The target is a HEPN AbiU2-like domain-containing protein from Gammaproteobacteria: MSQIDTLESFFSETIQKMERQFTSHEFFLKLLHSHQSEYVAALASYSDPMPFRKLHCALTECLKKLDGKSITVQQTNYPSRDIFGIASTTTLWRKK

The starting binder is a nanobody, numbered sequentially along its chain: QVQLQESGGGLVQAGGSLRLSCAASGNISSFFYTGWYRQAPGKEREFVAGILIGKPYYADSVKGRFTISRDNAKNTVYLQMNSLKPEDTAVYYCAALDFRRSGGYWGQGTQVTVSS

In silico complex, binder last:
């Protein structure tokens, strides 16, 4: 089971803990808070100098697989702050 | 409340060396990530080097010239910069992440100027 598959296995329980609406950035923070060692192991598996970007892109693809099922896209390009606090855009999701 | 303070910047000729330090007011061992970023005038802040649970990462532009290290006893992260080039001229920022807070921690920056 890959590091991404391991984190994805926590998605259902993590979504249950989220508010009715949540951003991908908020989801990643909840996942990190709940599964610290698994999150760090996934980051450390990358040799790329931008492991945060690589990991969060992969996790976003995993969230997209749930679109129209347990969650739906409310808005794209939603203003947010990334894990470093830098202004960014993200997807706003709604729980079904 | 953690504060990060960079030091060690200055003016140096091309080919020279500098060592940057980032001292933390809190226990640095609580950070799962510490890193160095830089910003030249008119450009966006870019990644230079980072440590993720003891594993170092480097931007391609600095590999083989810069070395990041961490001294938990001194609560300090270092960036050893060798073979400096004019292109390395920038304000260098220290950043850190822990498991408890979003947004990370940033220092105020230290200026590095490399003359030809």
């Amino acid at each position: 089971m890959s590091q991404i598959d391991t984190l994805e296995s926590f998605f259902s329980e993590t979504i249950q803990k989220m508010e009715r609406q949540f951003t991908s950035h908020e989801f990643f923070l909840k996942l990190l808070h709940s599964h610290q060692s698994e999150y760090v192991a996934a980051l450390a598996s990358y040799s790329d100098p931008m492991p945060f970007r690589k990991l969060h892109c992969a996790l976003t693809e995993c969230l997209k697989k749930l679109d129209g099922k347990s969650i739906t896209v409310q808005q794209t390009n939603y203003p947010s702050r990334d894990i470093f606090g830098i202004a960014s855009t993200t997807t706003l999701w709604r729980k079904k | 409340q953690v504060q990060l303070q960079e030091s060690g910047g200055g003016l140096v000729q091309a080919g020279g060396s500098l060592r940057l330090s980032c001292a933390a007011s809190g226990n640095i061992s609580s950070f799962f990530y510490t890193g160095w970023y830089r910003q030249a005038p008119g450009k966006e802040r870019e990644f230079v080097a980072g440590i993720l649970i003891g594993k170092p990462y480097y931007a391609d532009s600095v590999k083989g010239r810069f070395t990041i290290s961490r001294d938990n006893a001194k609560n300090t992260v270092y960036l050893q910069m060798n073979s400096l080039k004019p292109e390395d001229t920038a304000v260098y920022y220290c950043a850190a992440l822990d498991f408890r807070r979003s947004g990370g921690y940033w220092g105020q920056g230290t200026q590095v100027t490399v003359s030809s």

All structures and binding effects here are computed rather than measured, and may be mistaken.

## Step 1: I53V and G104A

Binder I53, in CDR2, rests against target V40, while G104, in CDR3, grazes target I83 and F84. With I53V and G104A, the design ranks about the same, so the starting sequence remains the current lead. V53 keeps the V40 contact, and A104 packs against F84 and forms a backbone hydrogen bond with it, without a net predicted benefit.

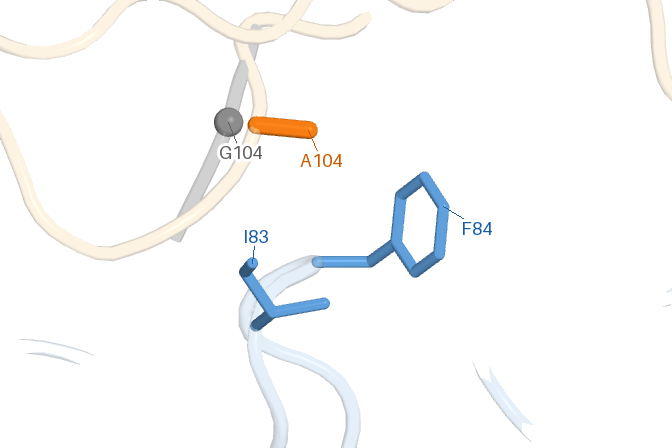
G104A beside target I83 and F84, with the old side chain in gray, the new one in orange and target residues in blue. Here and below, any dashes link polar atoms that lie close in one sampled model; the text follows the consensus of the predictions, so the two can differ.

## Step 2: Y33L, L52F and S102D

Y33L replaces a CDR1 ring lying against target F52 and F84. L52F enlarges a contact with target L43 and A44, and S102D puts a charge beside target L29. The result is a large predicted loss. No reliable binding arrangement emerges, so lost aromatic packing, crowding and a misplaced charge are all just possibilities.

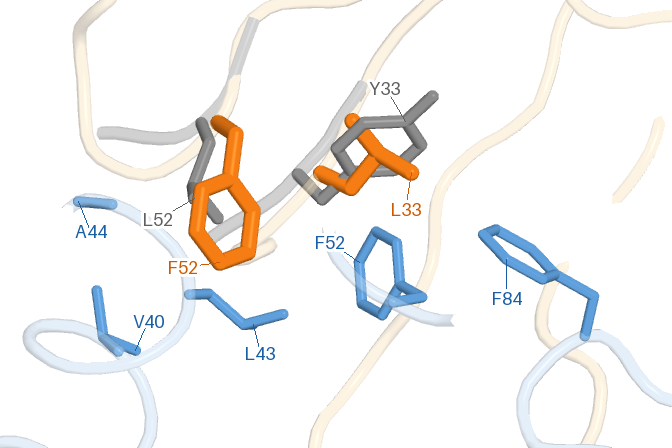
L52F and Y33L overlaid on the earlier pose, near target L43, A44, F52 and F84.

## Step 3: Y33G, Y57W and F99W

Y33G removes the same ring. Y57W alters a residue that hydrogen-bonds to the target's Y46 backbone and touches S47 and P51, while F99W enlarges the ring against target L32, Q36 and V40. The variant ranks far lower. Its placement is uncertain, but glycine could leave a hole beside the target's phenylalanines.

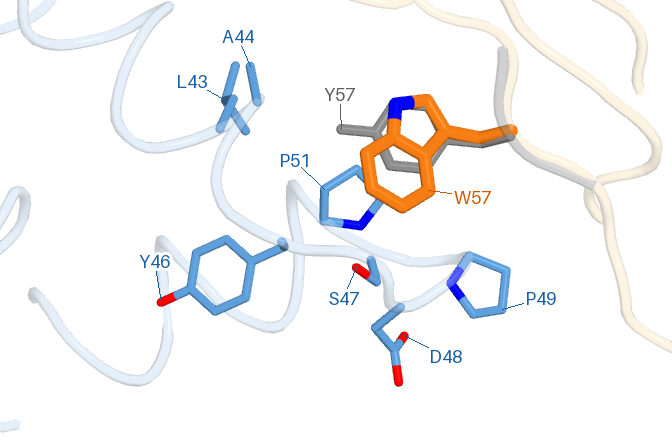
Y57W on the earlier pose, beside target Y46, S47, P49 and P51.

## Step 4: Y33F and Y57V

Y33F drops the hydroxyl from the ring beside target F52 and F84, and Y57V shortens the side chain reaching target Y46, S47 and P51. Together they are expected to reduce affinity sharply. The complex is poorly defined, though valine plausibly falls short of that target loop.

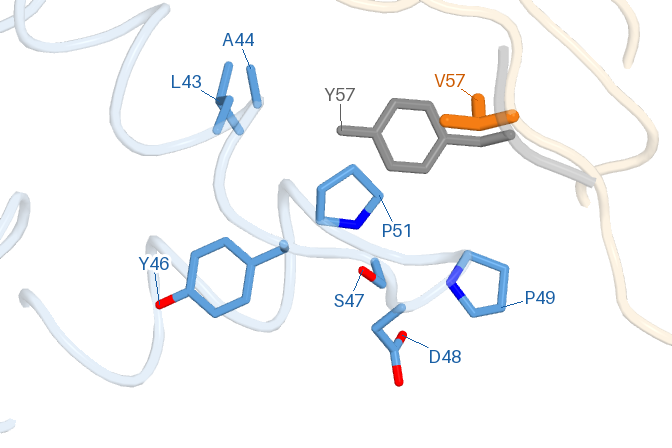
Y57V superimposed on the earlier pose, with target Y46, S47 and P51.

## Step 5: K55Y, Y57L and G103F

K55Y, Y57L and G103F all change residues that hydrogen-bond to the target's backbone: K55 at A44, Y57 at Y46, and G103 at I83 and G85. This is expected to be a much weaker binder. It cannot be placed with confidence, but leucine lacks tyrosine's hydroxyl, and phenylalanine may crowd the closely paired backbones.

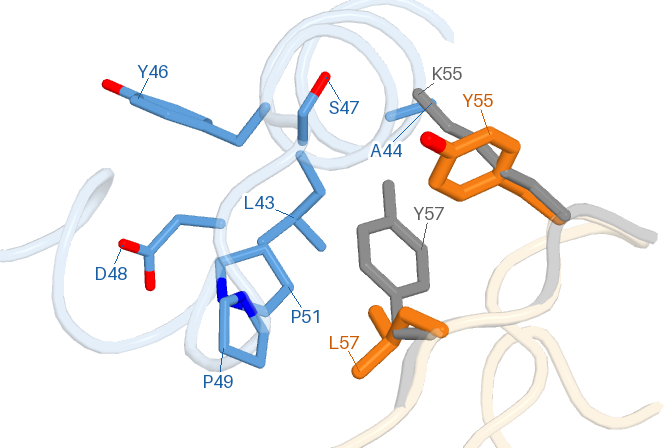
Y57L and K55Y on the earlier pose, near target A44, Y46 and P51.

## Step 6: I53L and L97D

I53L reshapes the contact with target V40, and L97D replaces a leucine nestled among target F52, I83 and F84. The predicted loss is large. There is no dependable structure to inspect, but burying a negative charge in such an oily patch is probably costly.

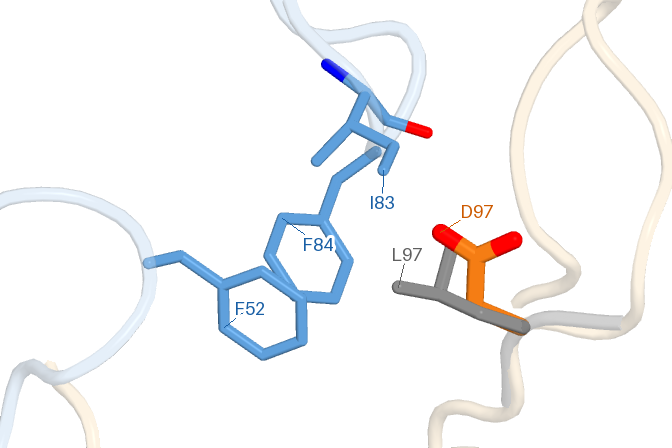
L97D overlaid on the earlier pose, among target F52, I83 and F84.

## Step 7: Y57R and F99L

Y57R replaces the ring along target Y46, S47 and P51, and F99L the one against target L32, Q36 and V40. The pair ranks lower. R57 hydrogen-bonds to the target backbone at Y46 and D48, and L99's backbone bonds to target H33. However, L99 no longer packs against L32 or V40, and binder K55 loses its bond to target A44. The new polar contacts apparently do not compensate.

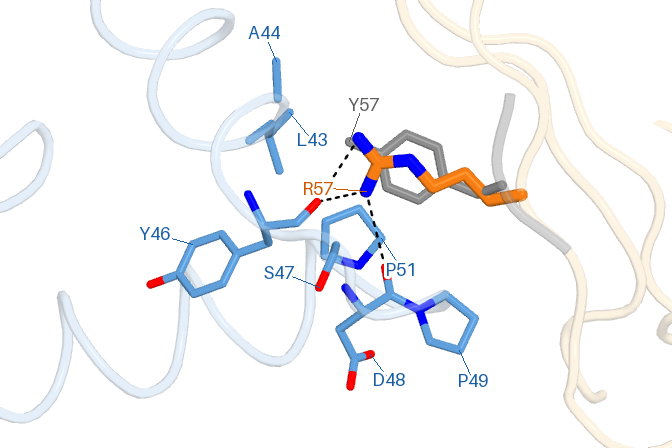
Y57R beside target Y46, D48 and P49.

## Step 8: L97M and F99T

L97M puts a more flexible chain against target F52, I83 and F84, while F99T puts a small polar one at target L32, Q36 and V40. Affinity is expected to fall steeply. No convincing complex forms in the prediction, perhaps because both hydrophobic anchors of CDR3 change at once.

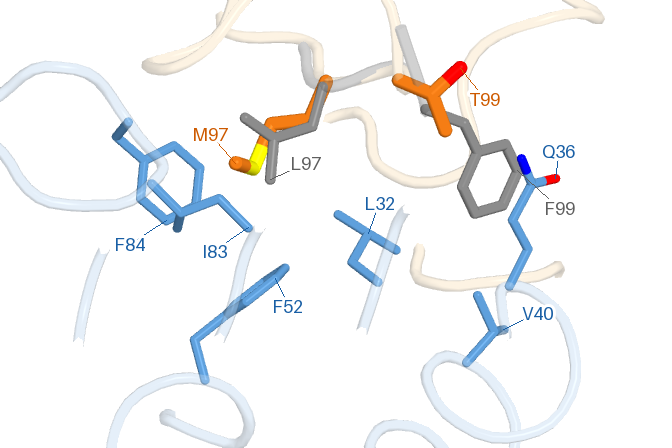
F99T and L97M on the earlier pose, with target L32, V40, F52 and F84.

## Step 9: G54T, R100S and G104A

G54T and R100S change residues with no consistent target contact, and G104A again adds a methyl near target I83 and F84. This brings a predicted gain, and all three mutations enter the current lead.

A104 again packs against target F84 and bonds to its backbone, while T54 and S100 make no lasting contact. Binder Y57 gains target P49, although S102 loosens from target L29 and G103 loses its bond to I83. The closer fit at F84 may help, but it also appears in step 1, so the contacts do not fully explain the gain.

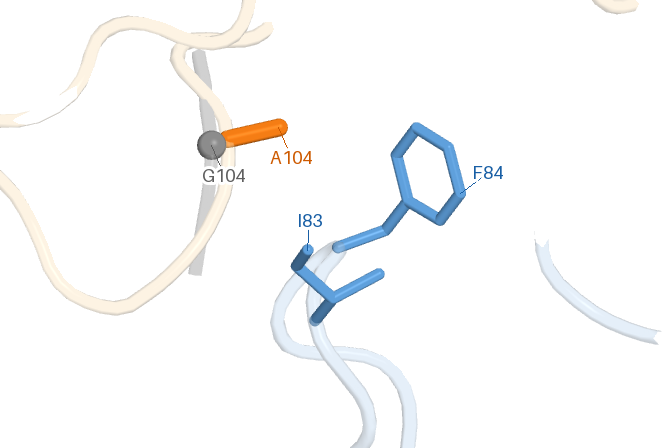
G104A next to target I83 and F84.

## Step 10: F99L and A104T

F99L removes the ring against target L32, Q36 and V40, at a position whose backbone now also bonds to target H33. A104T adds a branched side chain against target F84. The design ranks far below the current lead. Its geometry is unresolved, but leucine may fill too little space and threonine too much.

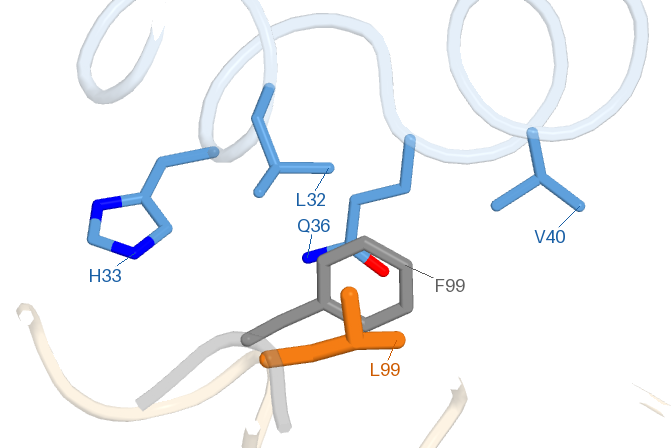
F99L with target L32, H33, Q36 and V40.

## Step 11: L97V and F99Y

L97V shortens the side chain reaching target F52, I83 and F84, and F99Y adds a hydroxyl near target L32, Q36 and V40. A much weaker binder is expected. Without a trustworthy pose the cause is open, though at least one site seems intolerant of even conservative changes.

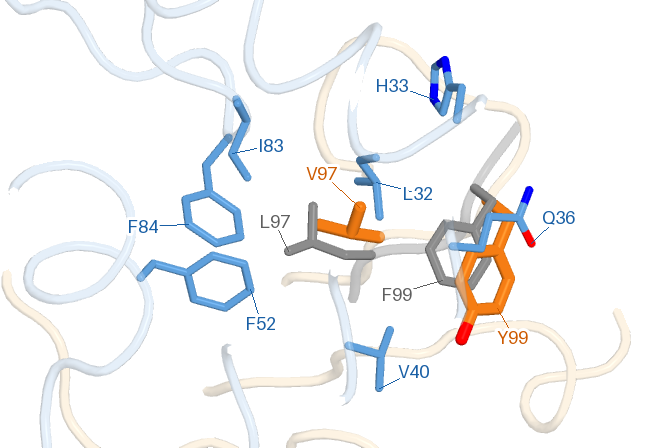
F99Y and L97V near target L32, V40, F52 and F84.

## Step 12: Y58W, L97P and G103L

Y58W changes a residue that brushes target P49, L97P the leucine against target F52, I83 and F84, and G103L a glycine skimming target I83 to G85. A large predicted loss follows. The binding mode is unclear, but adding proline and removing glycine could both distort CDR3.

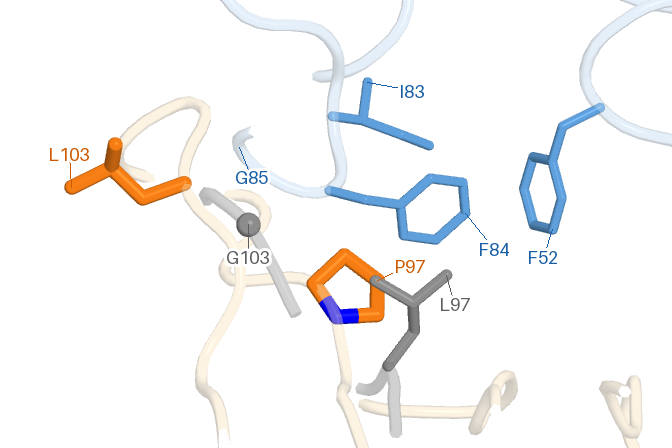
L97P and G103L beside target F52, I83, F84 and G85.

## Step 13: S30R, T54G and S102G

S30R and T54G affect positions without stable target contacts, and S102G removes a side chain that just reaches target L29. The combination is expected to reduce affinity. R30 and G54 stay unengaged, and G102 only grazes target L29 and I83. Binder A104's backbone bond moves from target F84 to I83, and framework Y37 loses its packing on F84, suggesting that a looser CDR3 settles differently.

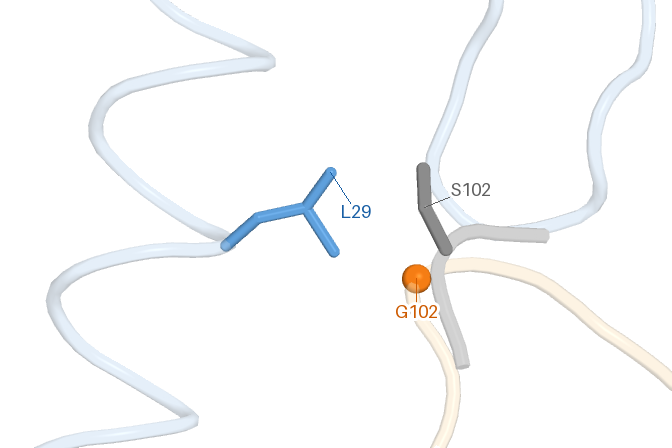
S102G near target L29.

## Step 14: I53N and Y57W

I53N makes the residue against target V40 polar. Y57W enlarges the ring that now lies along target S47, D48, P49 and P51 and bonds to Y46. The ranking is essentially unchanged, and neither mutation is kept. N53 scarcely reaches V40, but binder L52 picks up that contact. W57 retains most of the packing and bonds to the Y46 and D48 backbones, so another aromatic hydrogen-bond donor seems acceptable here.

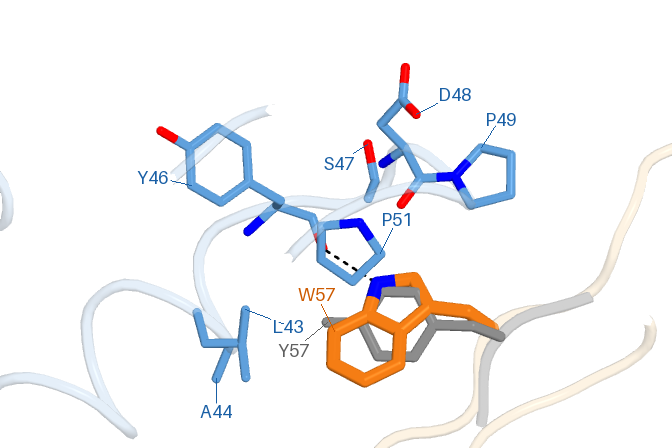
Y57W along target Y46, S47, D48, P49 and P51.

## Step 15: K55I, Y58M and A104I

K55I removes the amine from a residue bonded to the target backbone at A44 and Y46. Y58M alters a marginal contact with target P49, and A104I adds bulk against target F84. This variant ranks far lower. Its pose is uncertain, leaving lost hydrogen bonds and crowding at F84 as plausible causes.

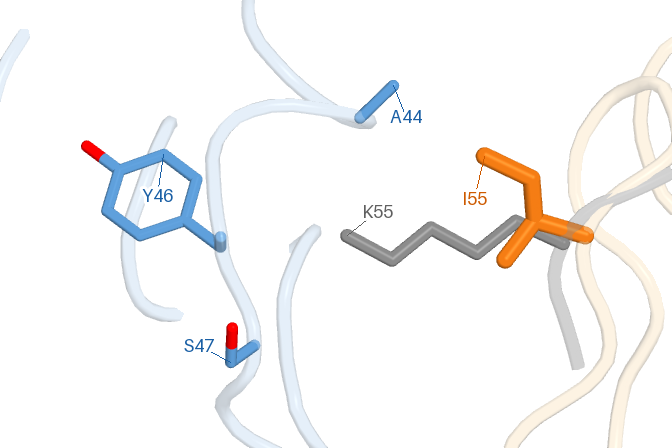
K55I superimposed on the earlier pose, by target A44, Y46 and S47.

## Step 16: K55R and Y57F

K55R keeps the positive charge beside target A44 and Y46, while Y57F takes the hydroxyl off the residue bonded to target Y46. The outcome is a predicted loss. R55 bonds only to Y46, and F57 touches target P49 and P51 without hydrogen bonding. This stretch of target backbone appears to need well-placed donors as well as packing.

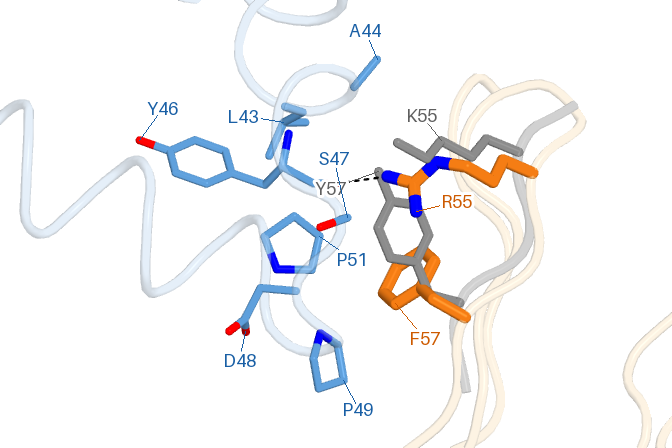
Y57F and K55R with target A44, Y46, P49 and P51.

## Step 17: F99L, S100R and A104G

F99L trims the contact with target L32, Q36 and V40, S100R restores an arginine at a noncontacting position, and A104G removes the methyl against target F84. The design is expected to be a far weaker binder. L99 touches target L32, H33 and Q36 but misses V40, while G104 loses both packing and hydrogen bonding with F84. Either loss could contribute, and R100 still has no steady partner.

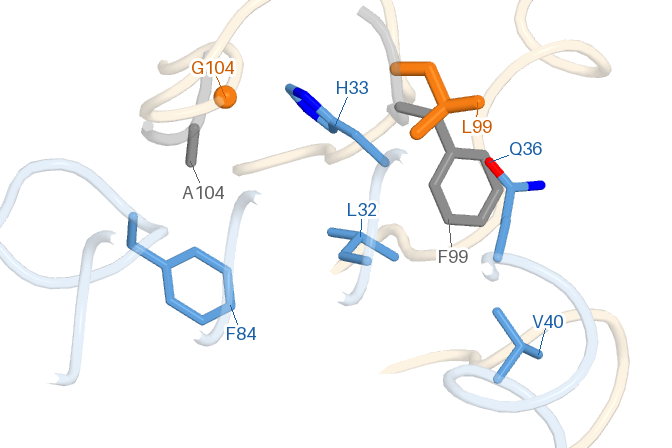
F99L and A104G near target L32, Q36, V40 and F84.

## Step 18: F32Y and Y33W

In CDR1, F32Y adds a hydroxyl to the ring against target Y39, V40 and F52, and Y33W enlarges the ring against target F52 and F84. The pair is expected to enhance affinity, and both join the current lead. Each residue keeps its partners, and binder L52 gains target V40. Tryptophan's broader face may cover the phenylalanines better, though neither mutation is tested alone.

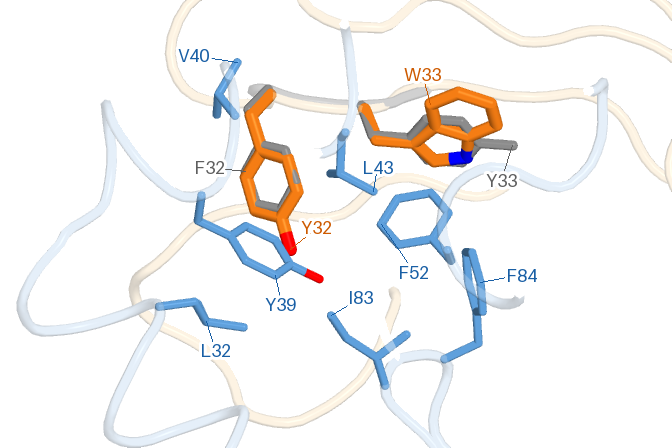
F32Y and Y33W among target Y39, V40, F52 and F84.

## Step 19: W33Y and F99L

W33Y restores the smaller ring against target F52 and F84, and F99L shrinks the residue on target L32, Q36 and V40. The predicted loss is large. Y33 keeps its partners, but L99 misses V40, binder Y32 loses target Y39, and L97 loses target I83. As in steps 7 and 17, leucine seems too small to span this helical surface.

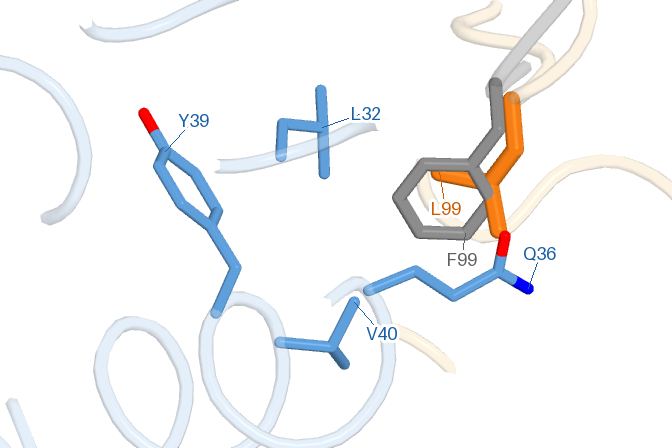
F99L beside target L32, Q36, Y39 and V40.

## What this target wants

The best design comes from step 18. It carries F32Y, Y33W, G54T, R100S and G104A and ranks far higher than the start, with moderate confidence in its predicted interface.

Its sequence is: QVQLQESGGGLVQAGGSLRLSCAASGNISSFYWTGWYRQAPGKEREFVAGILITKPYYADSVKGRFTISRDNAKNTVYLQMNSLKPEDTAVYYCAALDFSRSGAYWGQGTQVTVSS

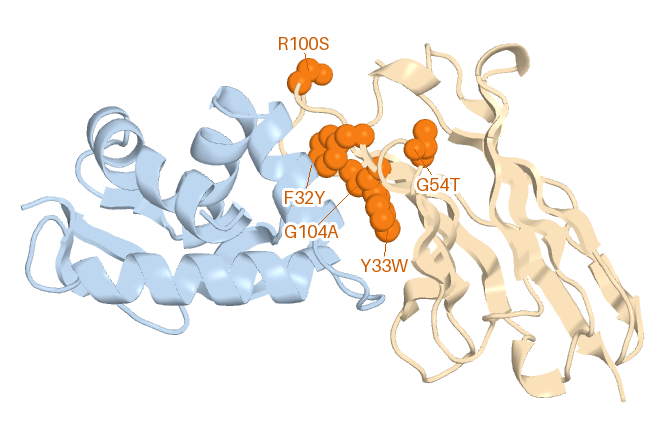
The final complex, with the target pale blue, the binder pale orange and side chains that differ from the start as orange spheres.

The predictions favor close hydrophobic cover of target F52, I83 and F84: a large aromatic at binder position 33, leucine at 97 and a small alanine at 104, supported by framework Y37 and W106. Around target V40, they favor an aromatic at binder position 32 and phenylalanine at 99, with L52 alongside. Along target A44 to P51, they favor side chains that donate hydrogen bonds to the backbone, namely lysine at binder position 55 and tyrosine or tryptophan at 57.

Because mutations always come in groups, advice on single positions is inferred. Still, every variant that changes binder K55, L97 or F99 ranks lower. The predictions also argue against small or nonaromatic residues at 33, losing either the ring or the donor at 57, and adding bulk at 103 or going beyond alanine at 104.